# Nanobody replacements against a DUF6972 domain-containing protein

Target, a DUF6972 domain-containing protein from Cyanophyceae: MSLENLARNDQRYIDRHLRGTQQMQRELSRTGSADVFVDEAMLRWVEQKLLQNVIFTGRVRGADQYGYLFNDVIGYRIDLKGSEIPLCYGELKIKDGRYHAIPRTKASY

Starting nanobody (VHH), numbered sequentially along the chain: QVQLVESGGGLVQAGGSLRLSCAASGFTLSDYHPYWYRQAPGKEREWVAAIIGDDGWIEYADSVKGRFTISRDNAKNTVYLQMNSLKPEDTAVYYCYVYKGGGYWGQGTQVTVSA

The predicted pose of the binder on its target:
Amino acid sequence: MSLENLARNDQRYIDRHLRGTQQMQRELSRTGSADVFVDEAMLRWVEQKLLQNVIFTGRVRGADQYGYLFNDVIGYRIDLKGSEIPLCYGELKIKDGRYHAIPRTKASY
Amino acid sequence: QVQLVESGGGLVQAGGSLRLSCAASGFTLSDYHPYWYRQAPGKEREWVAAIIGDDGWIEYADSVKGRFTISRDNAKNTVYLQMNSLKPEDTAVYYCYVYKGGGYWGQGTQVTVSA
């Protein structure tokens, strides 16, 4: 897989991590929580920061194992009761030549 | 006391330009991520532009890309929004907002674009 040929994932995977979207609401209902970025601007910045780091290191191990601990709150985990906990870890998921960013508490791997 | 004061709004004809300013006091603007938001009558508040991160990354909403430019002057503790090629659908109250693990809103400045 060439890093130059990575494309942004389908909008549904991105929208899952934005407040108020249908995709976010379905994830919250299905699993009991949703991980969302603070806003779309933060999502785009985190996404590009992570993508640049992948390109500069030339390393895509396991395709879904790339992240960075940011020094600010980049997102929140929302539960069914509306409680929110802050997320500072950003992770780039790469699969089948497509990528999107996910906010997390820590690395998923 | 933390304060954000927007200025530069007004009435302008379609195709015209306005420059909004947001003067920050009580905190150092360069420690925060400045945003412009807007709210049209009967609509939810939406982001317009932002300067984010320690590298000064700039993002725009798709509806304003190519027409609006966000900038800041840290020496003046001020963030700006240059709005060019204005359209009637840009009519809204424009809000300055700053984010760093929480945020502060300005009071807003009205922009009205006539046909």
């Amino acid at each position: 897989m060439s890093l130059e040929n990575l494309a942004r994932n389908d909008q549904r995977y991105i929208d899952r991590h934005l407040r108020g979207t249908q995709q976010m609401q379905r994830e919250l209902s299905r699993t009991g929580s949703a991980d969302v970025f603070v806003d779309e601007a933060m999502l785009r910045w985190v996404e590009q920061k992570l993508l640049q780091n992948v390109i500069f290191t030339g390393r895509v191990r396991g395709a879904d194992q790339y992240g960075y601990l940011f020094n600010d709150v980049i997102g929140y985990r929302i539960d069914l009761k509306g409680s929110e906990i802050p997320l500072c870890y950003g992770e780039l998921k790469i699969k089948d030549g497509r990528y999107h960013a996910i906010p997390r508490t820590k690395a998923s791997y | 006391q933390v304060q954000l004061v927007e200025s530069g709004g007004g009435l302008v004809q379609a195709g015209g330009s306005l420059r909004l300013s947001c003067a920050a006091s009580g905190f150092t603007l360069s420690d925060y991520h400045p945003y412009w938001y807007r709210q049209a009558p009967g609509k939810e508040r939406e982001w317009v532009a932002a300067i984010i991160g320690d590298d000064g990354w700039i993002e725009y909403a798709d509806s304003v890309k190519g027409r609006f430019t966000i900038s800041r002057d840290n020496a003046k503790n001020t963030v700006y929004l240059q709005m060019n090629s204005l359209k009637p659908e840009d009519t809204a109250v424009y809000y300055c907002y700053v984010y760093k693990g929480g945020g502060y809103w300005g009071q807003g400045t009205q922009v009205t674009v006539s046909a």

All structures and binding effects described here are computed, and would have to be confirmed by experiment.

## Step 1: I52→L + Y99→I + G101→R

In the starting binder, I52 of CDR2 rests against target A41, M42 and W45. In CDR3, Y99 contacts target V38 and M42 and hydrogen-bonds to the V73 backbone, while the G101 backbone bonds to target D72.

Predicted affinity rises, and this variant becomes the parent, the design that further replacements build on. L52 keeps the same partners, I99 retains only V38, and R101 hydrogen-bonds to target N71. Elsewhere, binder K100 gains a salt bridge to D72, binder H33 and W47 reach target W45 and D39 respectively, and binder D55 loses its hydrogen bond to W45. Better polar pairing with the target's N71–D72 loop may explain the gain, although no single replacement can be credited.

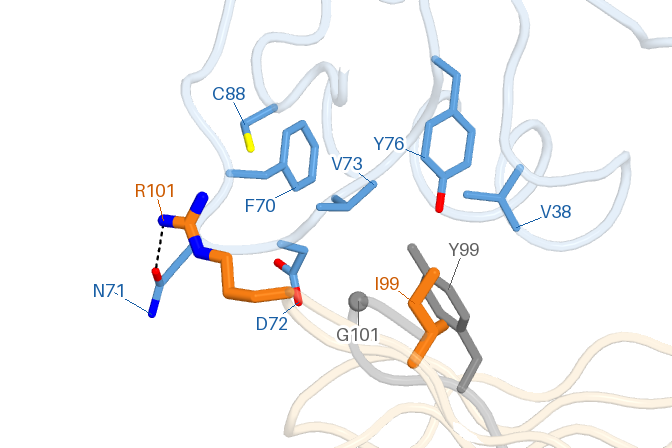
Y99→I and G101→R near target V38, N71, D72 and V73, with old side chains gray, new ones orange and target residues blue. In every panel, a dashed line is a polar contact in that particular model; the description keeps to bonds found in a majority of the models.

## Step 2: R101→N

Binder R101 hydrogen-bonds to target N71. With asparagine there, the design ranks far worse, and the parent stays. No reliable bound arrangement is predicted. Asparagine can also form hydrogen bonds, so arginine's reach, or its positive charge near target D72, may be what matters.

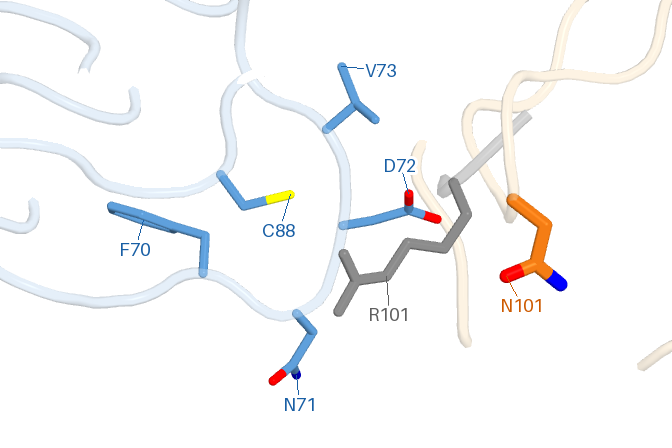
R101→N beside target N71, D72 and V73.

## Step 3: H33→P + P34→K + W57→F

In the binder's CDR1, H33 touches target W45 and hydrogen-bonds to D72, while P34 has no persistent partner. W57 of CDR2 lies against target W45 and Q48.

Predicted binding is much weaker, and the set is dropped. The model cannot place the binder with confidence. Proline cannot supply histidine's hydrogen bond and may distort the loop, but this step does not separate the three replacements.

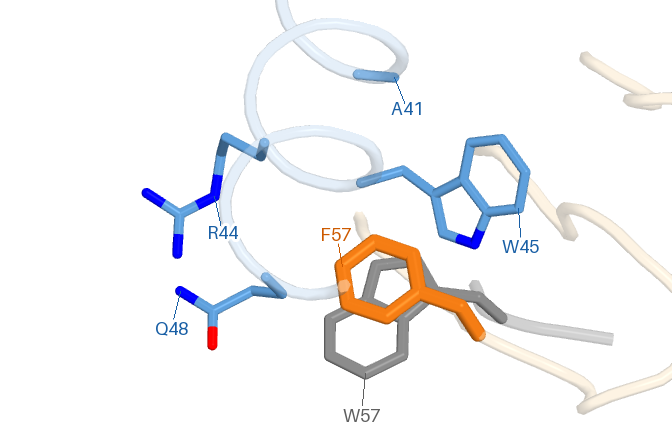
W57→F beside target R44, W45 and Q48.

## Step 4: G56→L + G103→E

Neither binder glycine, G56 in CDR2 or G103 in CDR3, contacts the target consistently. The variant ranks better and becomes the parent. L56 still has no lasting partner, and E103 only grazes target Y76. These contacts explain little; replacing flexible glycines might steady the loops.

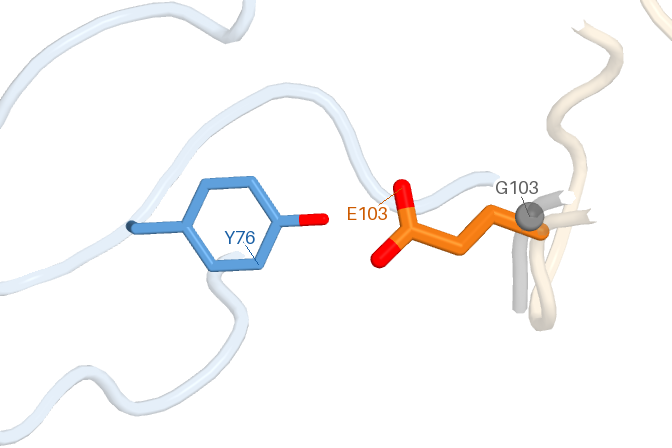
G103→E near target Y76.

## Step 5: W57→F

In this parent, binder W57 lies along R44, W45 and Q48 of a target helix. Predicted affinity is essentially unchanged with phenylalanine, and W57 is retained. F57 touches the same residues, suggesting that a smaller aromatic ring covers this surface adequately.

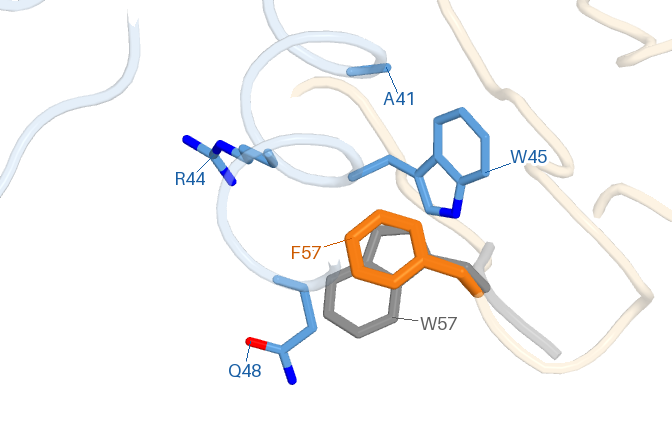
W57→F with target A41, R44, W45 and Q48.

## Step 6: E59→W

Binder E59, in CDR2, contacts target A41 and R44 and forms a salt bridge with the latter. Predicted affinity falls sharply, so the parent stands. The variant has no dependable modelled position on the target. Tryptophan removes the charge that complements R44 and probably crowds the helix.

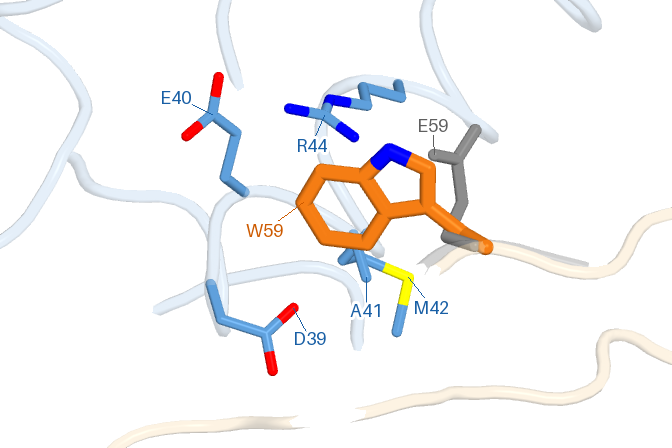
E59→W, overlaid on the parent's pose, near target A41 and R44.

## Step 7: H33→R + L52→F

Binder H33 touches target W45 and D72, hydrogen-bonding to the latter, and binder L52 sits against A41, M42 and W45. The pair ranks far below the parent and is discarded. No convincing complex emerges. Although arginine could in principle pair with D72, both new side chains are larger, and either may overfill the space around W45.

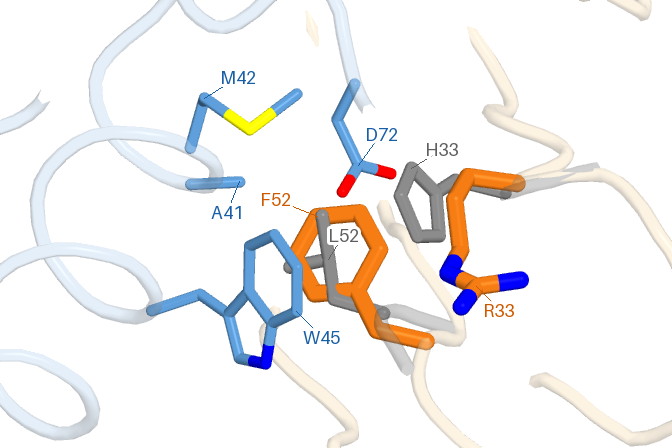
H33→R and L52→F, overlaid on the parent's pose, with target A41, M42, W45 and D72.

## Step 8: Y35→V + W57→Y

Y35, in the binder's CDR1, hydrogen-bonds to target D39 and leans on D39 and A41. Binder W57 covers target R44, W45 and Q48.

Predicted binding weakens greatly, and neither replacement is kept. The binder's placement becomes uncertain. Since position 57 tolerates phenylalanine, the likelier cause is valine's lack of reach and of a hydroxyl for D39, though Y57 may contribute.

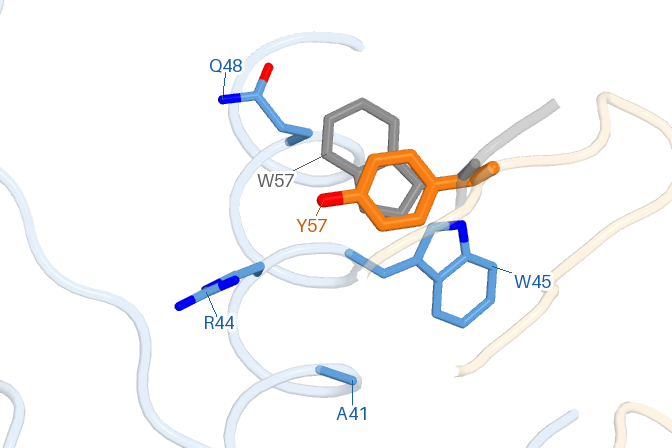
W57→Y, overlaid on the parent's pose, beside target R44, W45 and Q48.

## Step 9: Y35→R

Here binder Y35, the hydrogen-bond partner of target D39 and a neighbor of A41, is replaced alone. The design ranks far worse, and tyrosine stays. Yet R35 forms a salt bridge with D39, and binder R101 and E103 gain hydrogen bonds to the target's N71 backbone and Y76 respectively. The new contacts do not explain the loss. Tyrosine's rigid ring may provide a fit that charge pairing cannot replace.

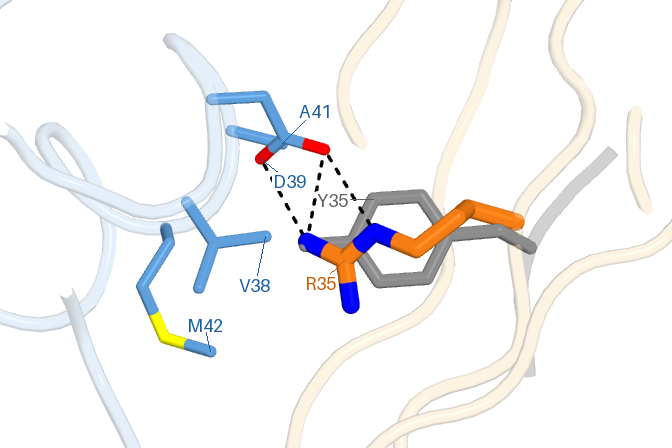
Y35→R among target V38, D39, A41 and M42.

## Step 10: I99→Y + K100→N

Binder I99 now rests on target V73. Binder K100 lies against target D72, forms a salt bridge with it, and shares a backbone-to-backbone hydrogen bond with V73.

A large fall in predicted affinity leaves the parent in place. The complex is too uncertain for contacts to be assigned. Asparagine cannot keep the salt bridge, a plausible cause given that the starting design accommodates Y99, but the two effects are not separated.

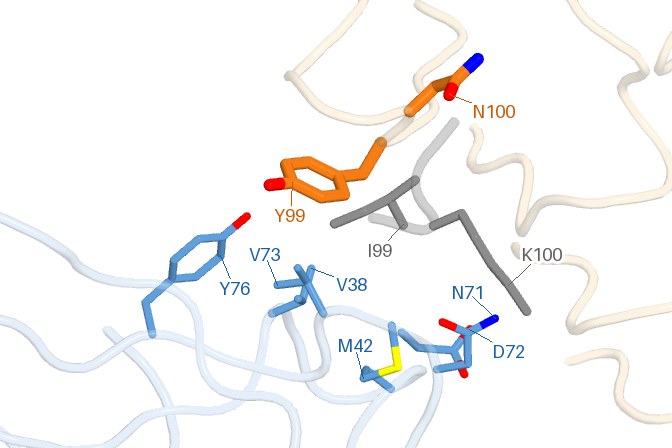
I99→Y and K100→N, overlaid on the parent's pose, near target V38, D72 and V73.

## Step 11: G53→L + W57→D + E59→Q

In the binder's CDR2, G53 brushes target W45, W57 covers R44, W45 and Q48, and E59 touches A41 and pairs with R44. Predicted binding is far weaker, and the set is rejected. No binding mode is well defined. Losing both the aromatic cover and the salt bridge probably undermines contact with the helix, and leucine may add crowding.

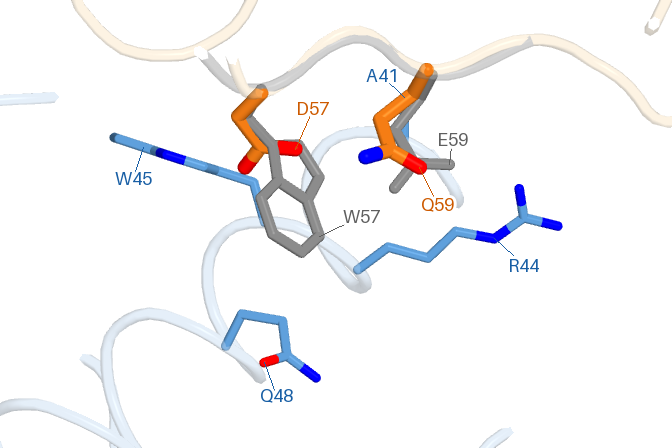
W57→D and E59→Q, overlaid on the parent's pose, with target R44, W45 and Q48.

## Step 12: G53→R + E59→T + Y97→K

Binder G53 and Y97, the latter in CDR3, lightly touch target W45 and V38 respectively, while binder E59 pairs with R44. This variant ranks much worse and is not carried forward. Its position on the target is unresolved. Removing an acid while adding two positive charges may suit the surface around R44 poorly.

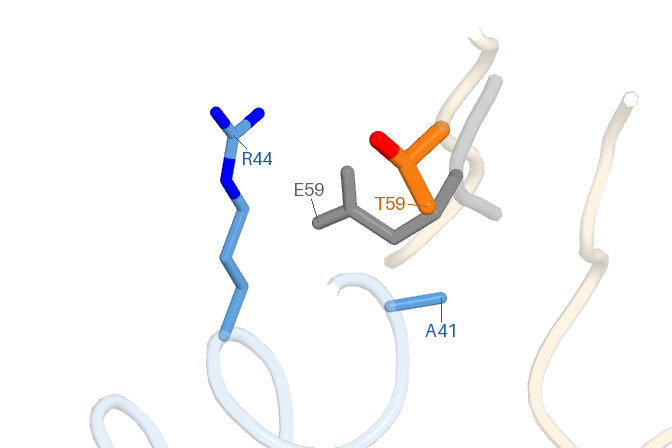
E59→T beside target A41 and R44.

## Step 13: Y35→F + G53→I + Y97→L

Binder Y35 hydrogen-bonds to target D39, whereas binder G53 and Y97 make only glancing contact with W45 and V38. Predicted affinity falls steeply, and the parent is unchanged. The model offers no trustworthy complex. Phenylalanine lacks the hydroxyl that bonds to D39, but a branched side chain at 53 or the loss of the ring at 97 could also be responsible.

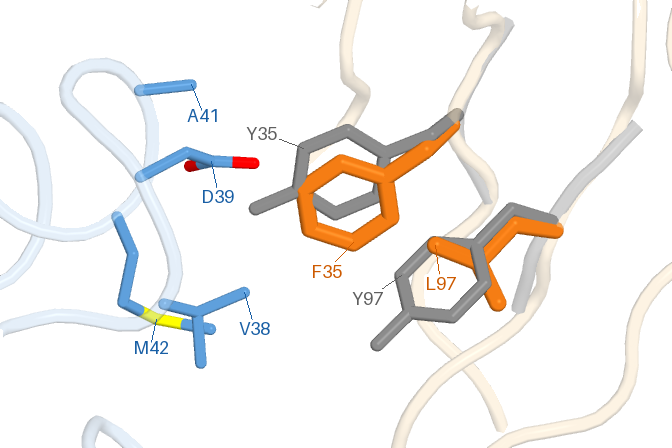
Y35→F and Y97→L, overlaid on the parent's pose, near target V38, D39 and A41.

## Step 14: I99→A

Binder I99 makes a hydrophobic contact with target V73. Shortening it to alanine makes predicted binding much weaker, so isoleucine remains. The binder is no longer reliably placed. A methyl group probably leaves empty a space that isoleucine, or the original tyrosine, can occupy.

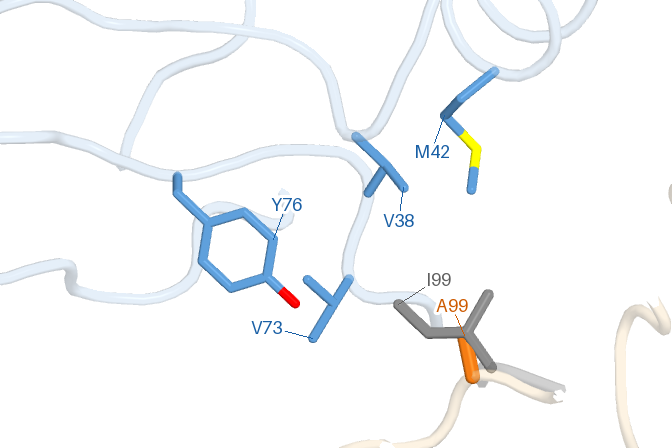
I99→A, overlaid on the parent's pose, among target V38, M42, V73 and Y76.

## Step 15: W57→F + E103→D

Binder W57 lies on target R44, W45 and Q48, and binder E103 just reaches target Y76. The combination ranks far worse and is set aside. No clear docking geometry is predicted. Because W57→F alone is neutral, the result points to the shorter acid at 103 or to the pairing of the two. E103's faint contact does not account for so large a loss.

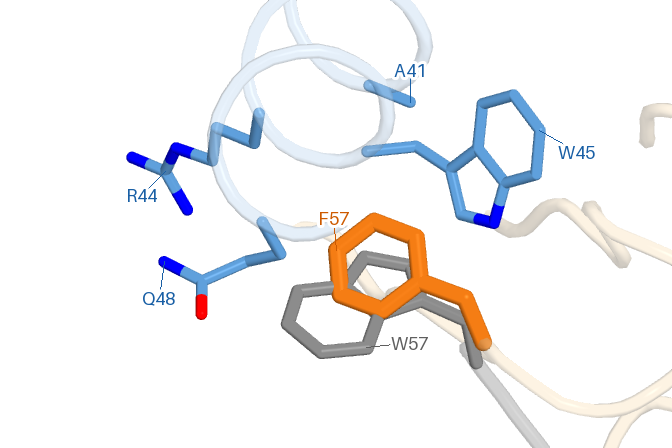
W57→F near target A41, R44, W45 and Q48.

## Step 16: Y35→F + E59→D + Y97→F

Binder Y35 hydrogen-bonds to target D39, binder E59 pairs with R44, and binder Y97 skims V38. Predicted affinity falls a long way, and the parent holds. The modelled interface is too uncertain to read. Each replacement is conservative, but removing hydroxyls and shortening the acid may disrupt polar contacts that depend on exact geometry.

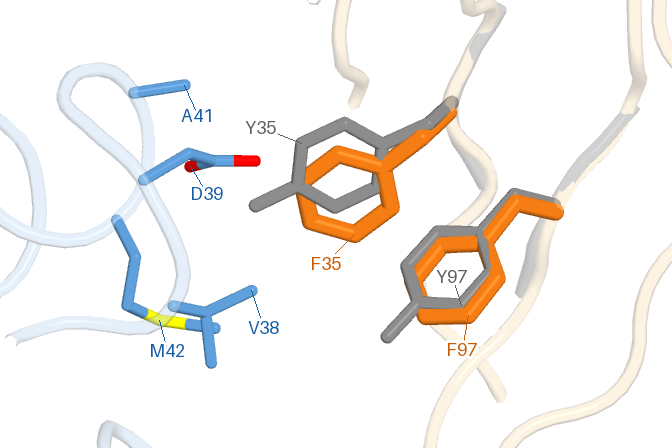
Y35→F and Y97→F, overlaid on the parent's pose, beside target V38, D39 and A41.

## Step 17: P34→K

Binder P34 has no persistent target contact, but sits between the interface residues H33 and Y35. Predicted binding is stronger with lysine, and the replacement is kept.

K34 also lacks a steady partner. However, binder H33 gains contact with target M42, and binder R101 and E103 gain hydrogen bonds to N71 and Y76 respectively. The benefit is probably indirect, with proline's removal letting the backbone settle. This suggests that the loss in step 3 stems from H33→P or from the combination.

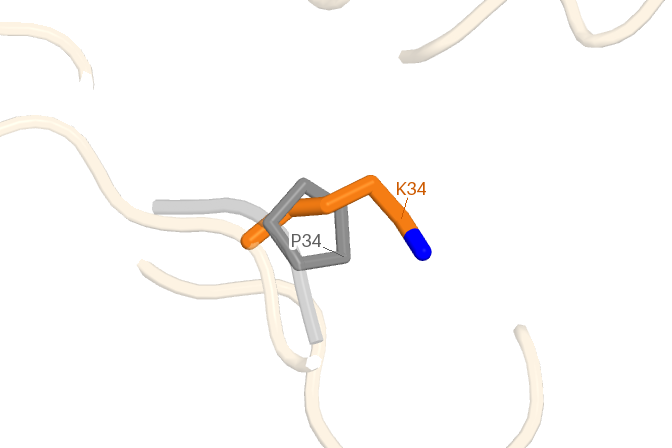
P34→K, with no target residue close enough to be drawn.

## The final design and what the target favors

The best design carries P34→K + I52→L + G56→L + Y99→I + G101→R + G103→E. It ranks far better than the start, and its interface is predicted with confidence.

Final sequence: QVQLVESGGGLVQAGGSLRLSCAASGFTLSDYHKYWYRQAPGKEREWVAAILGDDLWIEYADSVKGRFTISRDNAKNTVYLQMNSLKPEDTAVYYCYVIKRGEYWGQGTQVTVSA

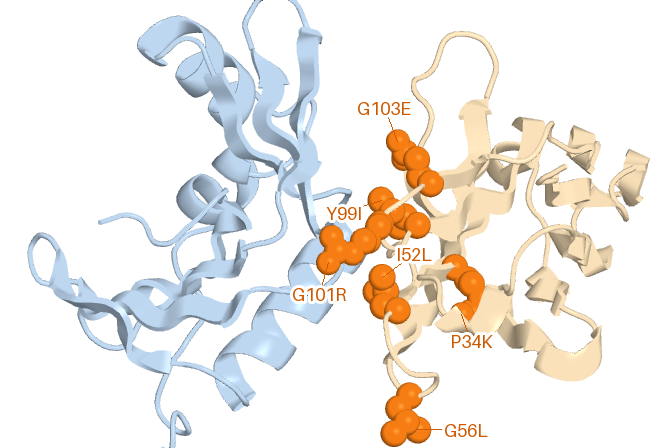
The whole final complex, with the target pale blue, the binder pale orange and side chains that differ from the start as orange spheres.

Along the target helix, the predictions favor a binder with a medium-sized aliphatic residue at 52 against A41, M42 and W45, an aromatic ring at 57 over W45 and Q48, and glutamate at 59 to pair with R44. Binder H33 links this helix to target D72. At target D39, they favor tyrosine at binder position 35, accompanied by a hydrogen bond from framework Y37 and packing from framework W47, neither of which is varied here.

Along the target's N71–V73 loop, the favored CDR3 has a substantial hydrophobic residue at 99, lysine at 100 for D72 and arginine at 101 for N71, with glutamate at 103 reaching nearby Y76. Positions without direct contact also count, as lysine in place of proline at 34 shows.

The predictions disfavor alanine at 99, asparagine at 101, arginine at 35 and tryptophan at 59. On the less direct evidence of combined replacements, they also argue against adding aromatic bulk at 52, enlarging G53, replacing H33 or K100, removing the Y35 hydroxyl, and shortening the acids at 59 and 103.